User: The target is the Microcin J25-processing protein McjB C-terminal domain-containing protein from Bacillales.

Target sequence: MKLLKRIKSFLFINNTTKLLFLEAYLFLAWARFIKSKKFSKVASFLGTQMGETTLSLDKANYKVLRDISQSVHIMSKYTFWESMCLVRAIAAMKMLERRNIESTIYLGTAKDEAGKLIAHAWTRSGPFYITGAEEMDRFVIVSKFAKRIERK

Starting minibinder: MSEEAKKLFKLLREFEDAYSKAKTPQQAKKEFSKYLSKGIFLAYEAYDKGISKEEMEKFLDAFEKFLEKEGFKEELKVIKSLKKNFEEEYKKQ

Co-folded model of the target and the binder:
């Protein structure tokens, strides 16, 4: 209801948090654009097909992972388009990649109450689930993509 | 018991309840993965908010015991790494 209140809240957040929210919004937009392309092209951006990154805990990443997860979740509510699970998963993956953090995107399927096939996507980095974890229990994994960090 | 410890043990109780309701080994595995992730985030948050070493160890030991009882070897490795990380953090105090 109060657009002005939302603008005021945004203006009082510290600059680092503002930049993170802006980044999340831009990557959600980019991911939505990429999703509209042929799947073969989308798949090339997700990483190594049927690959999986480690479960190893890197304690230095905890706060960054939490902040990325929260920013993608929050900003997905403010996009003009529906930020579907795949769009959120891709955006999170790109934000992690920019910070040299590897991740795995999972694609899963299930049947709804009417027996119709439905799909879900979620993203994991180390032992942390960044997007889509709350619903992943319902789905059988049919594909996965490992985004590993290329060393120069 | 501190507020942070109450949150951690509440999560563990929720985990045990969700696990007891799992109907297949695959569902149980997914419940473990989900609650392991939540547990790690909450543990670091609790540490940042000043939970005592004793309360943290009590939670981590209970979590490890539950994972060990159910035979989740890869998840157990993660919790053991977490315990080592917190041992190091508390030594810096």
């Amino acid at each position: 209801m109060k657009l002005l209140k939302r603008i005021k809240s945004f203006l009082f957040i510290n600059n680092t948090t503002k930049l993170l929210f802006l980044e999340a919004y831009l990557f959600l937009a980019w991911a939505r654009f990429i999703k509209s392309k042929k799947f073969s092209k989308v798949a090339s951006f997700l990483g190594t097909q049927m690959g999986e990154t480690t479960l190893s805990l890197d304690k230095a990443n905890y706060k960054v992972l939490r902040d990325i997860s929260q920013s993608v979740h929050i900003m997905s509510k403010y996009t003009f388009w529906e930020s579907m699970c795949l769009v959120r998963a891709i955006a999170a993956m790109k934000m992690l990649e920019r910070r040299n953090i590897e991740s795995t995107i999972y694609l899963g399927t299930a049947k709804d109450e009417a027996g119709k096939l439905i799909a879900h996507a979620w993203t994991r980095s180390g032992p942390f689930y960044i997007t889509g974890a709350e619903e992943m229990d319902r789905f059988v994994i049919v594909s996965k993509f490992a985004k590993r960090i290329e060393r120069k | 018991m501190s507020e942070e410890a109450k949150k951690l043990f509440k999560l563990l109780r929720e985990f045990e309840d969700a696990y007891s309701k799992a109907k297949t080994p695959q569902q149980a595995k997914k419940e473990f993965s989900k609650y392991l992730s939540k547990g790690i985030f909450l543990a670091y948050e609790a540490y940042d908010k000043g939970i005592s070493k004793e309360e943290m160890e009590k939670f981590l030991d209970a979590f490890e015991k539950f994972l060990e009882k159910e035979g989740f070897k890869e998840e157990l490795k993660v919790i053991k790494s977490l315990k080592k990380n917190f041992e190091e953090e508390y030594k810096k105090q």

Advisor: All structures and effects here come from comparing computed models, not from measurements.

User: What does I40Y do in the binder's helix 2?

Advisor: I40 has no assignable partners, because the starting binder's placement is uncertain. Predicted binding is reduced. The mutant's placement is also uncertain, so the cause is unclear. The start remains the incumbent, the best design so far.

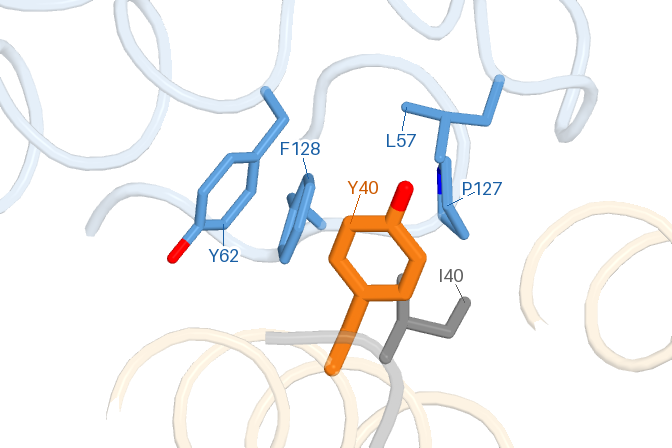
I40Y, with the old side chain gray, the new one orange, and target L57, Y62, P127 and F128 blue. Throughout, dashed lines are the polar contacts of just the one model drawn; some don't hold up in repeat predictions, and the text doesn't count them.

User: And K65A, in helix 3?

Advisor: K65's partners are likewise unknown. Predicted binding is essentially unchanged. Removing this long, charged side chain leaves the docking unresolved, and the swap is not kept.

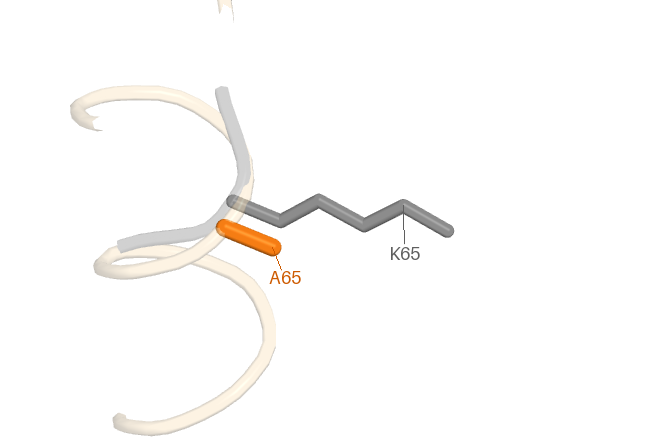
K65A, with no target residue close enough to draw.

User: What about S37L, in helix 2?

Advisor: The serine has no reliable contacts in the incumbent. The swap is predicted to destabilize the complex. Leucine adds bulk and removes a hydroxyl, but the model is too uncertain to blame either.

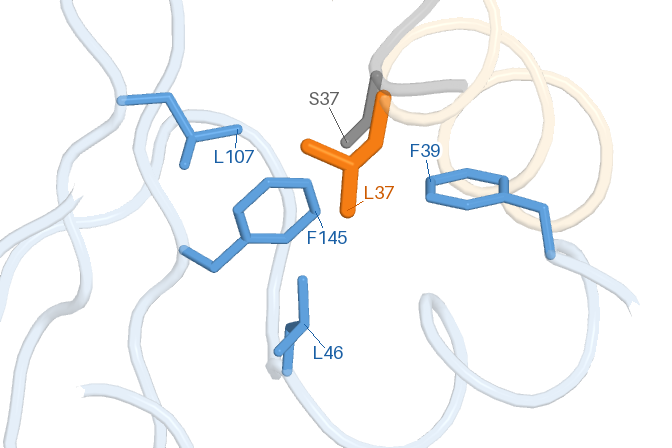
S37L, with the old binder overlaid on the new pose, near target F39, L46, L107 and F145.

User: How does E74Y fare, in helix 4?

Advisor: What E74 touches is unclear. Trading its charge for an aromatic ring reduces predicted binding, with no dependable contacts to explain why.

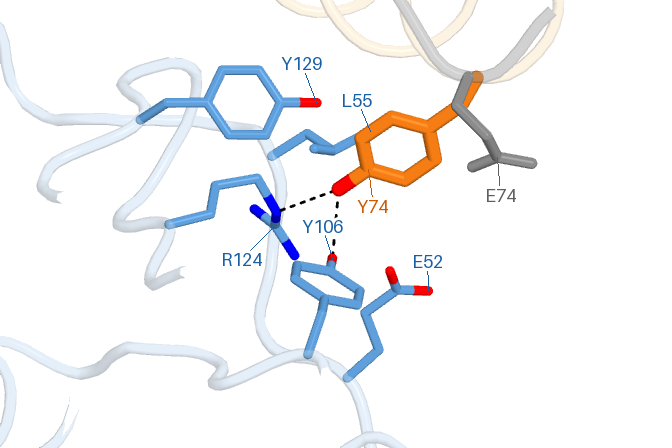
E74Y, with the old binder overlaid on the new pose, near target E52, L55, Y106, R124 and Y129.

User: And Y44N, in helix 2?

Advisor: Y44 cannot be placed against the target with confidence. Predicted binding is reduced. Losing the ring may matter, though this mutant's docking is also unsettled.

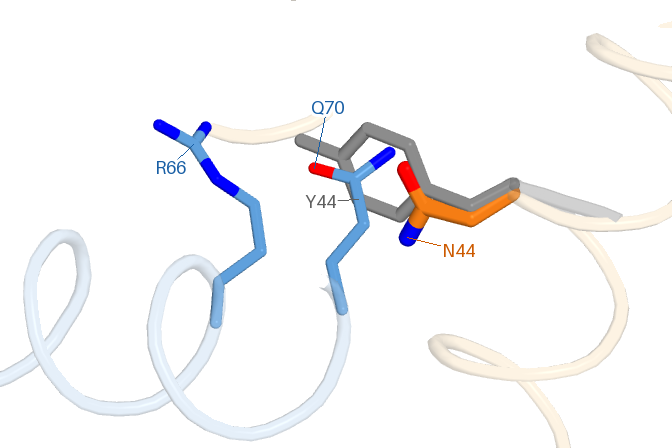
Y44N, with the old binder overlaid on the new pose, near target R66 and Q70.

User: What does I40W do?

Advisor: I40's partners remain undefined. Like tyrosine, tryptophan is predicted to destabilize the complex. Neither gives a trustworthy placement, but together they suggest this position disfavors large aromatics.

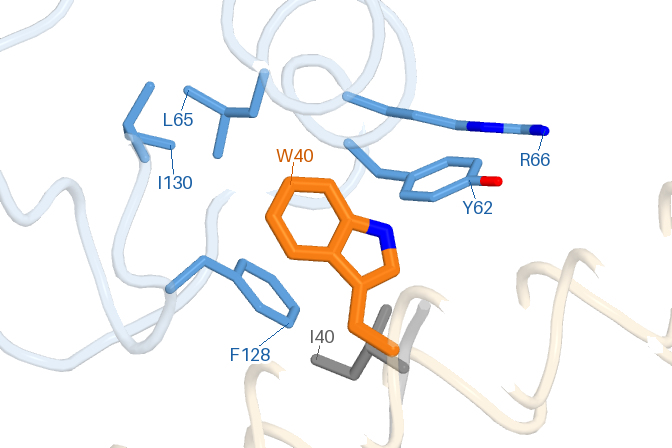
I40W, with the old binder overlaid on the new pose, near target Y62, L65, R66, F128 and I130.

User: What about E89I, in helix 4?

Advisor: E89 has no established partner. With a branched hydrophobic side chain replacing the acid, predicted binding is reduced. The unresolved docking offers no reason.

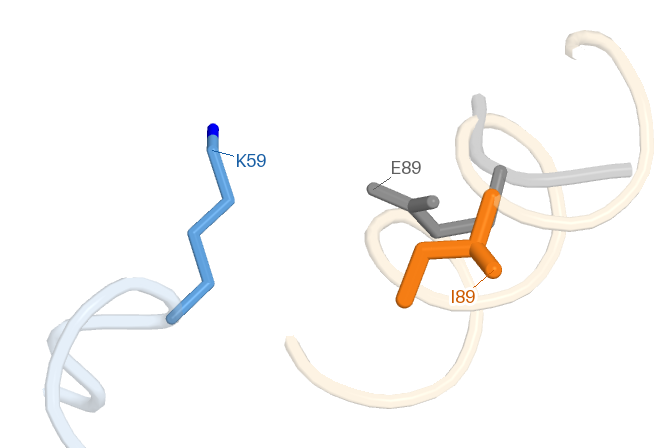
E89I, shown with target K59.

User: And K30L, in helix 2?

Advisor: K30's contacts are undetermined too. Predicted binding is greatly improved, and this mutant becomes the incumbent. The binder now has a well-defined placement, with L30 against target M136 and D137. Leucine probably suits the nonpolar methionine and avoids the cost of burying lysine's charge.

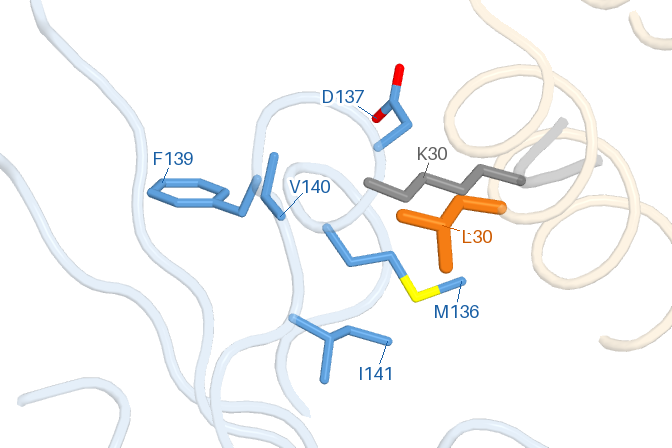
K30L, shown with target M136, D137, F139, V140 and I141.

User: What does Q26K do, a turn earlier?

Advisor: Q26 grazes target F139, V140 and I141. The swap is predicted to destabilize the complex and is dropped. K26 holds no consistent contact, perhaps because a charge is poorly matched to that hydrophobic stretch.

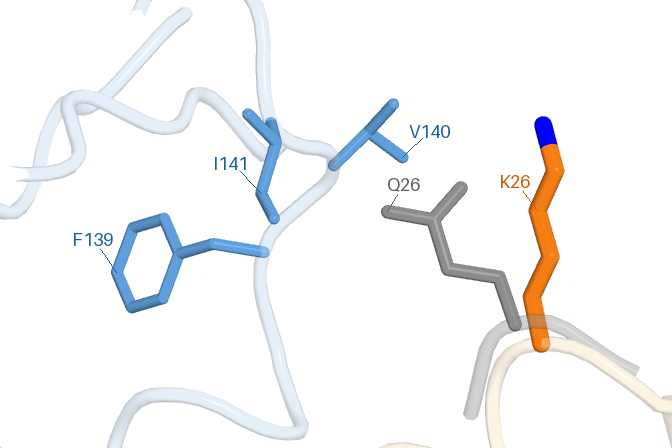
Q26K, shown with target F139, V140 and I141.

User: How about E75D, in helix 4?

Advisor: E75 lightly brushes target L55. Predicted binding is reduced, so glutamate stays. D75 still brushes L55, but binder V78 loses its contact with that leucine. The shorter acid may alter how helix 4 sits.

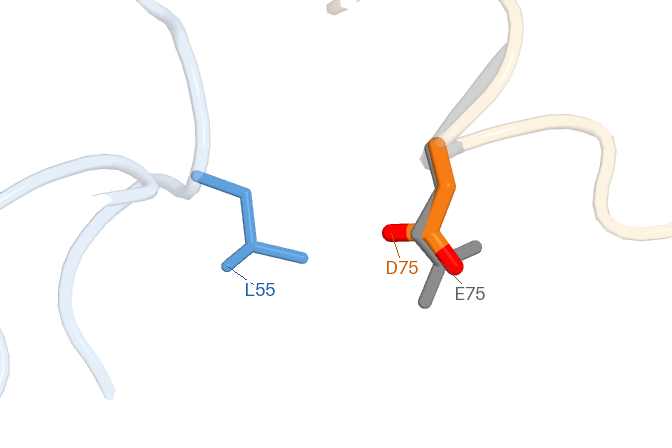
E75D, shown with target L55.

User: And S37W?

Advisor: In the incumbent, S37 nestles against target F128 and Y129 and hydrogen-bonds to the Y129 backbone. Tryptophan is predicted to destabilize the complex severely, so serine stays. The binder loses its defined placement. Since leucine also fares poorly, this site probably needs a small side chain that can make the hydrogen bond.

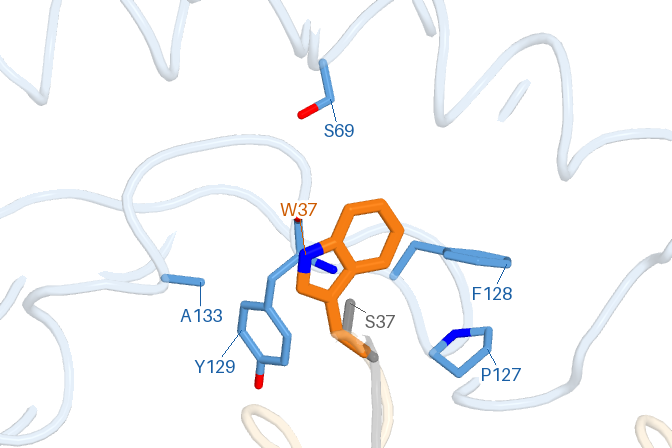
S37W, shown with target S69, P127, F128, Y129 and A133.

User: What about K34L, also in helix 2?

Advisor: K34 lies against target A133 and forms a salt bridge with D137. Predicted binding is sharply reduced, and the incumbent stands. Docking becomes uncertain, plausibly because leucine cannot pair with the acid. The same lysine-to-leucine swap thus has opposite effects one helical turn apart.

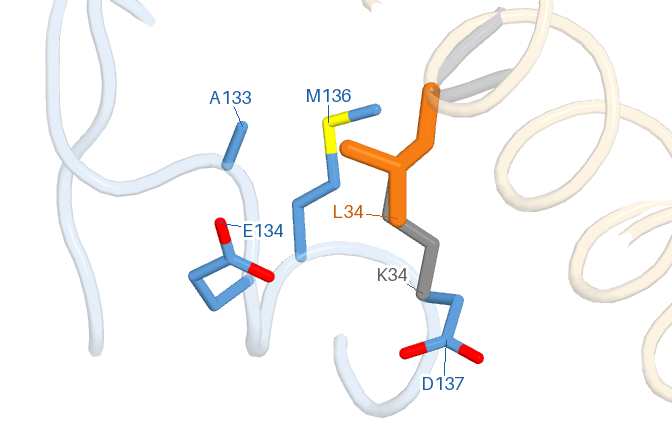
K34L, shown with target A133, E134, M136 and D137.

User: What does S33E do, next door?

Advisor: S33 rests against target Y129. The swap is predicted to stabilize the complex and joins K30L in the incumbent. E33 keeps that contact and adds a hydrogen bond to Y129, likely thanks to its longer reach. Binder K34 also gains contact with target E134, including a hydrogen bond to its backbone.

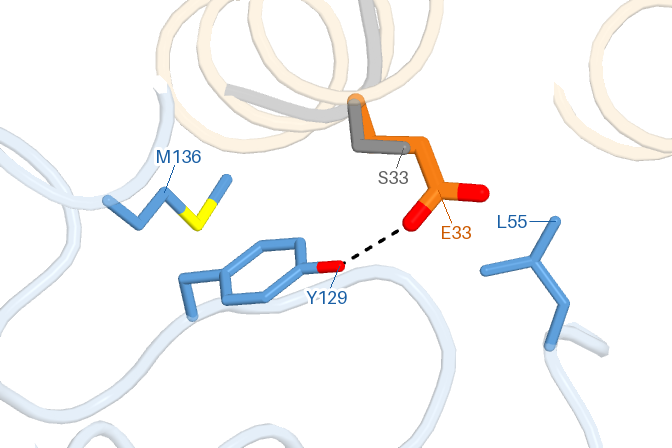
S33E, shown with target L55, Y129 and M136.

User: And E31R, on the same helix?

Advisor: E31 touches target D137, putting two negative charges close together. Predicted binding is improved, making this mutant the incumbent. R31 forms a salt bridge with D137, so attraction probably replaces repulsion. Nearby, binder Q26 settles against target V140, binder Q27 hydrogen-bonds to the D137 backbone, and binder L30 reaches target W122.

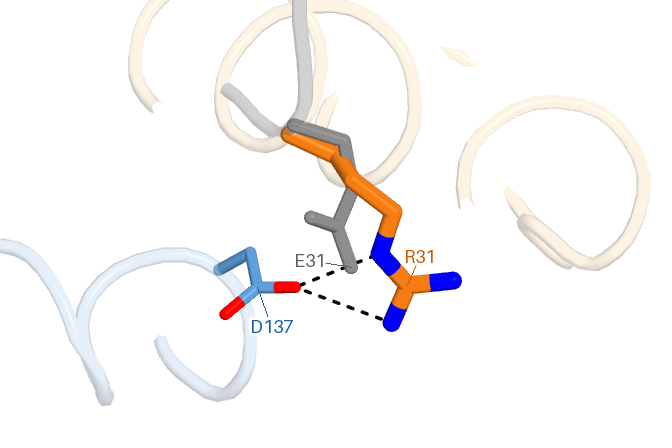
E31R, shown with target D137.

User: How does D48E fare, farther along helix 2?

Advisor: D48 only skims target Y62, K63 and R66. Predicted binding is about unchanged, and the swap is not carried forward. E48 does reach R66 to form a salt bridge, but water may compete with that pairing and leave little net gain.

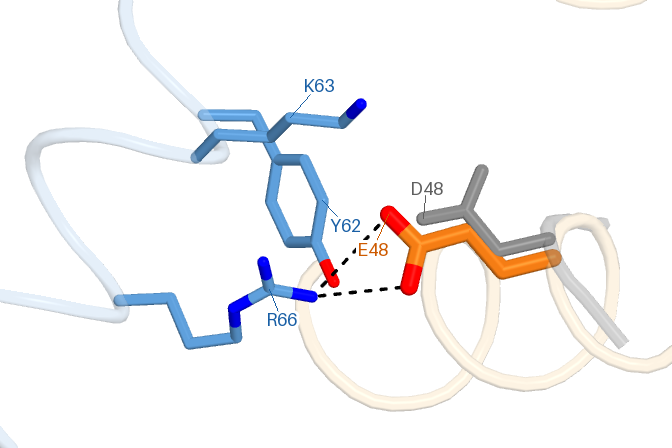
D48E, shown with target Y62, K63 and R66.

User: What about Y44A?

Advisor: Y44 leans on target Y62. The swap is predicted to destabilize the complex, so tyrosine stays. A44 still touches Y62, and binder L30 gains contact with target M136, but binder F41 and S81 lose target L65 and L57, respectively. The ring may brace the surrounding interface, which would also fit the Y44N result.

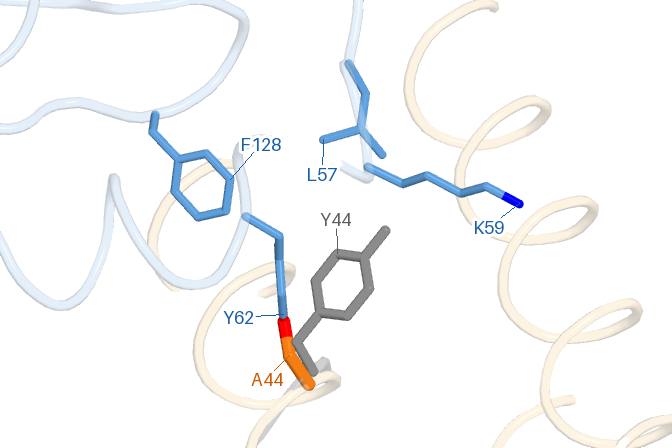
Y44A, shown with target L57, K59, Y62 and F128.

User: Which design comes out best overall?

Advisor: The one carrying K30L, E31R and S33E, with predicted binding greatly improved over the start: MSEEAKKLFKLLREFEDAYSKAKTPQQAKLRFEKYLSKGIFLAYEAYDKGISKEEMEKFLDAFEKFLEKEGFKEELKVIKSLKKNFEEEYKKQ

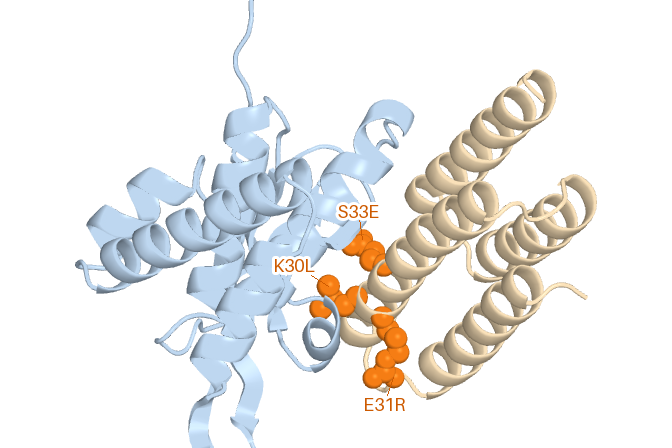
The final complex, with the target pale blue, the binder pale orange, and the side chains changed by K30L, E31R and S33E as orange spheres.

User: What does this target want from a binder?

Advisor: The predictions favor an interface carried mainly by binder helix 2. It presents a hydrophobic leucine at 30, near target W122, and positive side chains at 31 and 34 to pair with target D137. Target Y129 takes hydrogen bonds from a glutamate at binder position 33 and, through its backbone, from a small serine at 37. Farther along, isoleucine at 40 meets target P127 and F128, and tyrosine at 44 meets target Y62.

Binder F41 adds packing around target L65 and F128, and binder K38 pairs with target E134, though neither is varied here. Helix 4 covers target L55, L57 and K59, with glutamate preferred over aspartate at binder position 75.

The predictions disfavor lysine at 26 or 30, an acid at 31, leucine at 34, bulk at 37, large aromatics at 40, and losing the ring at 44.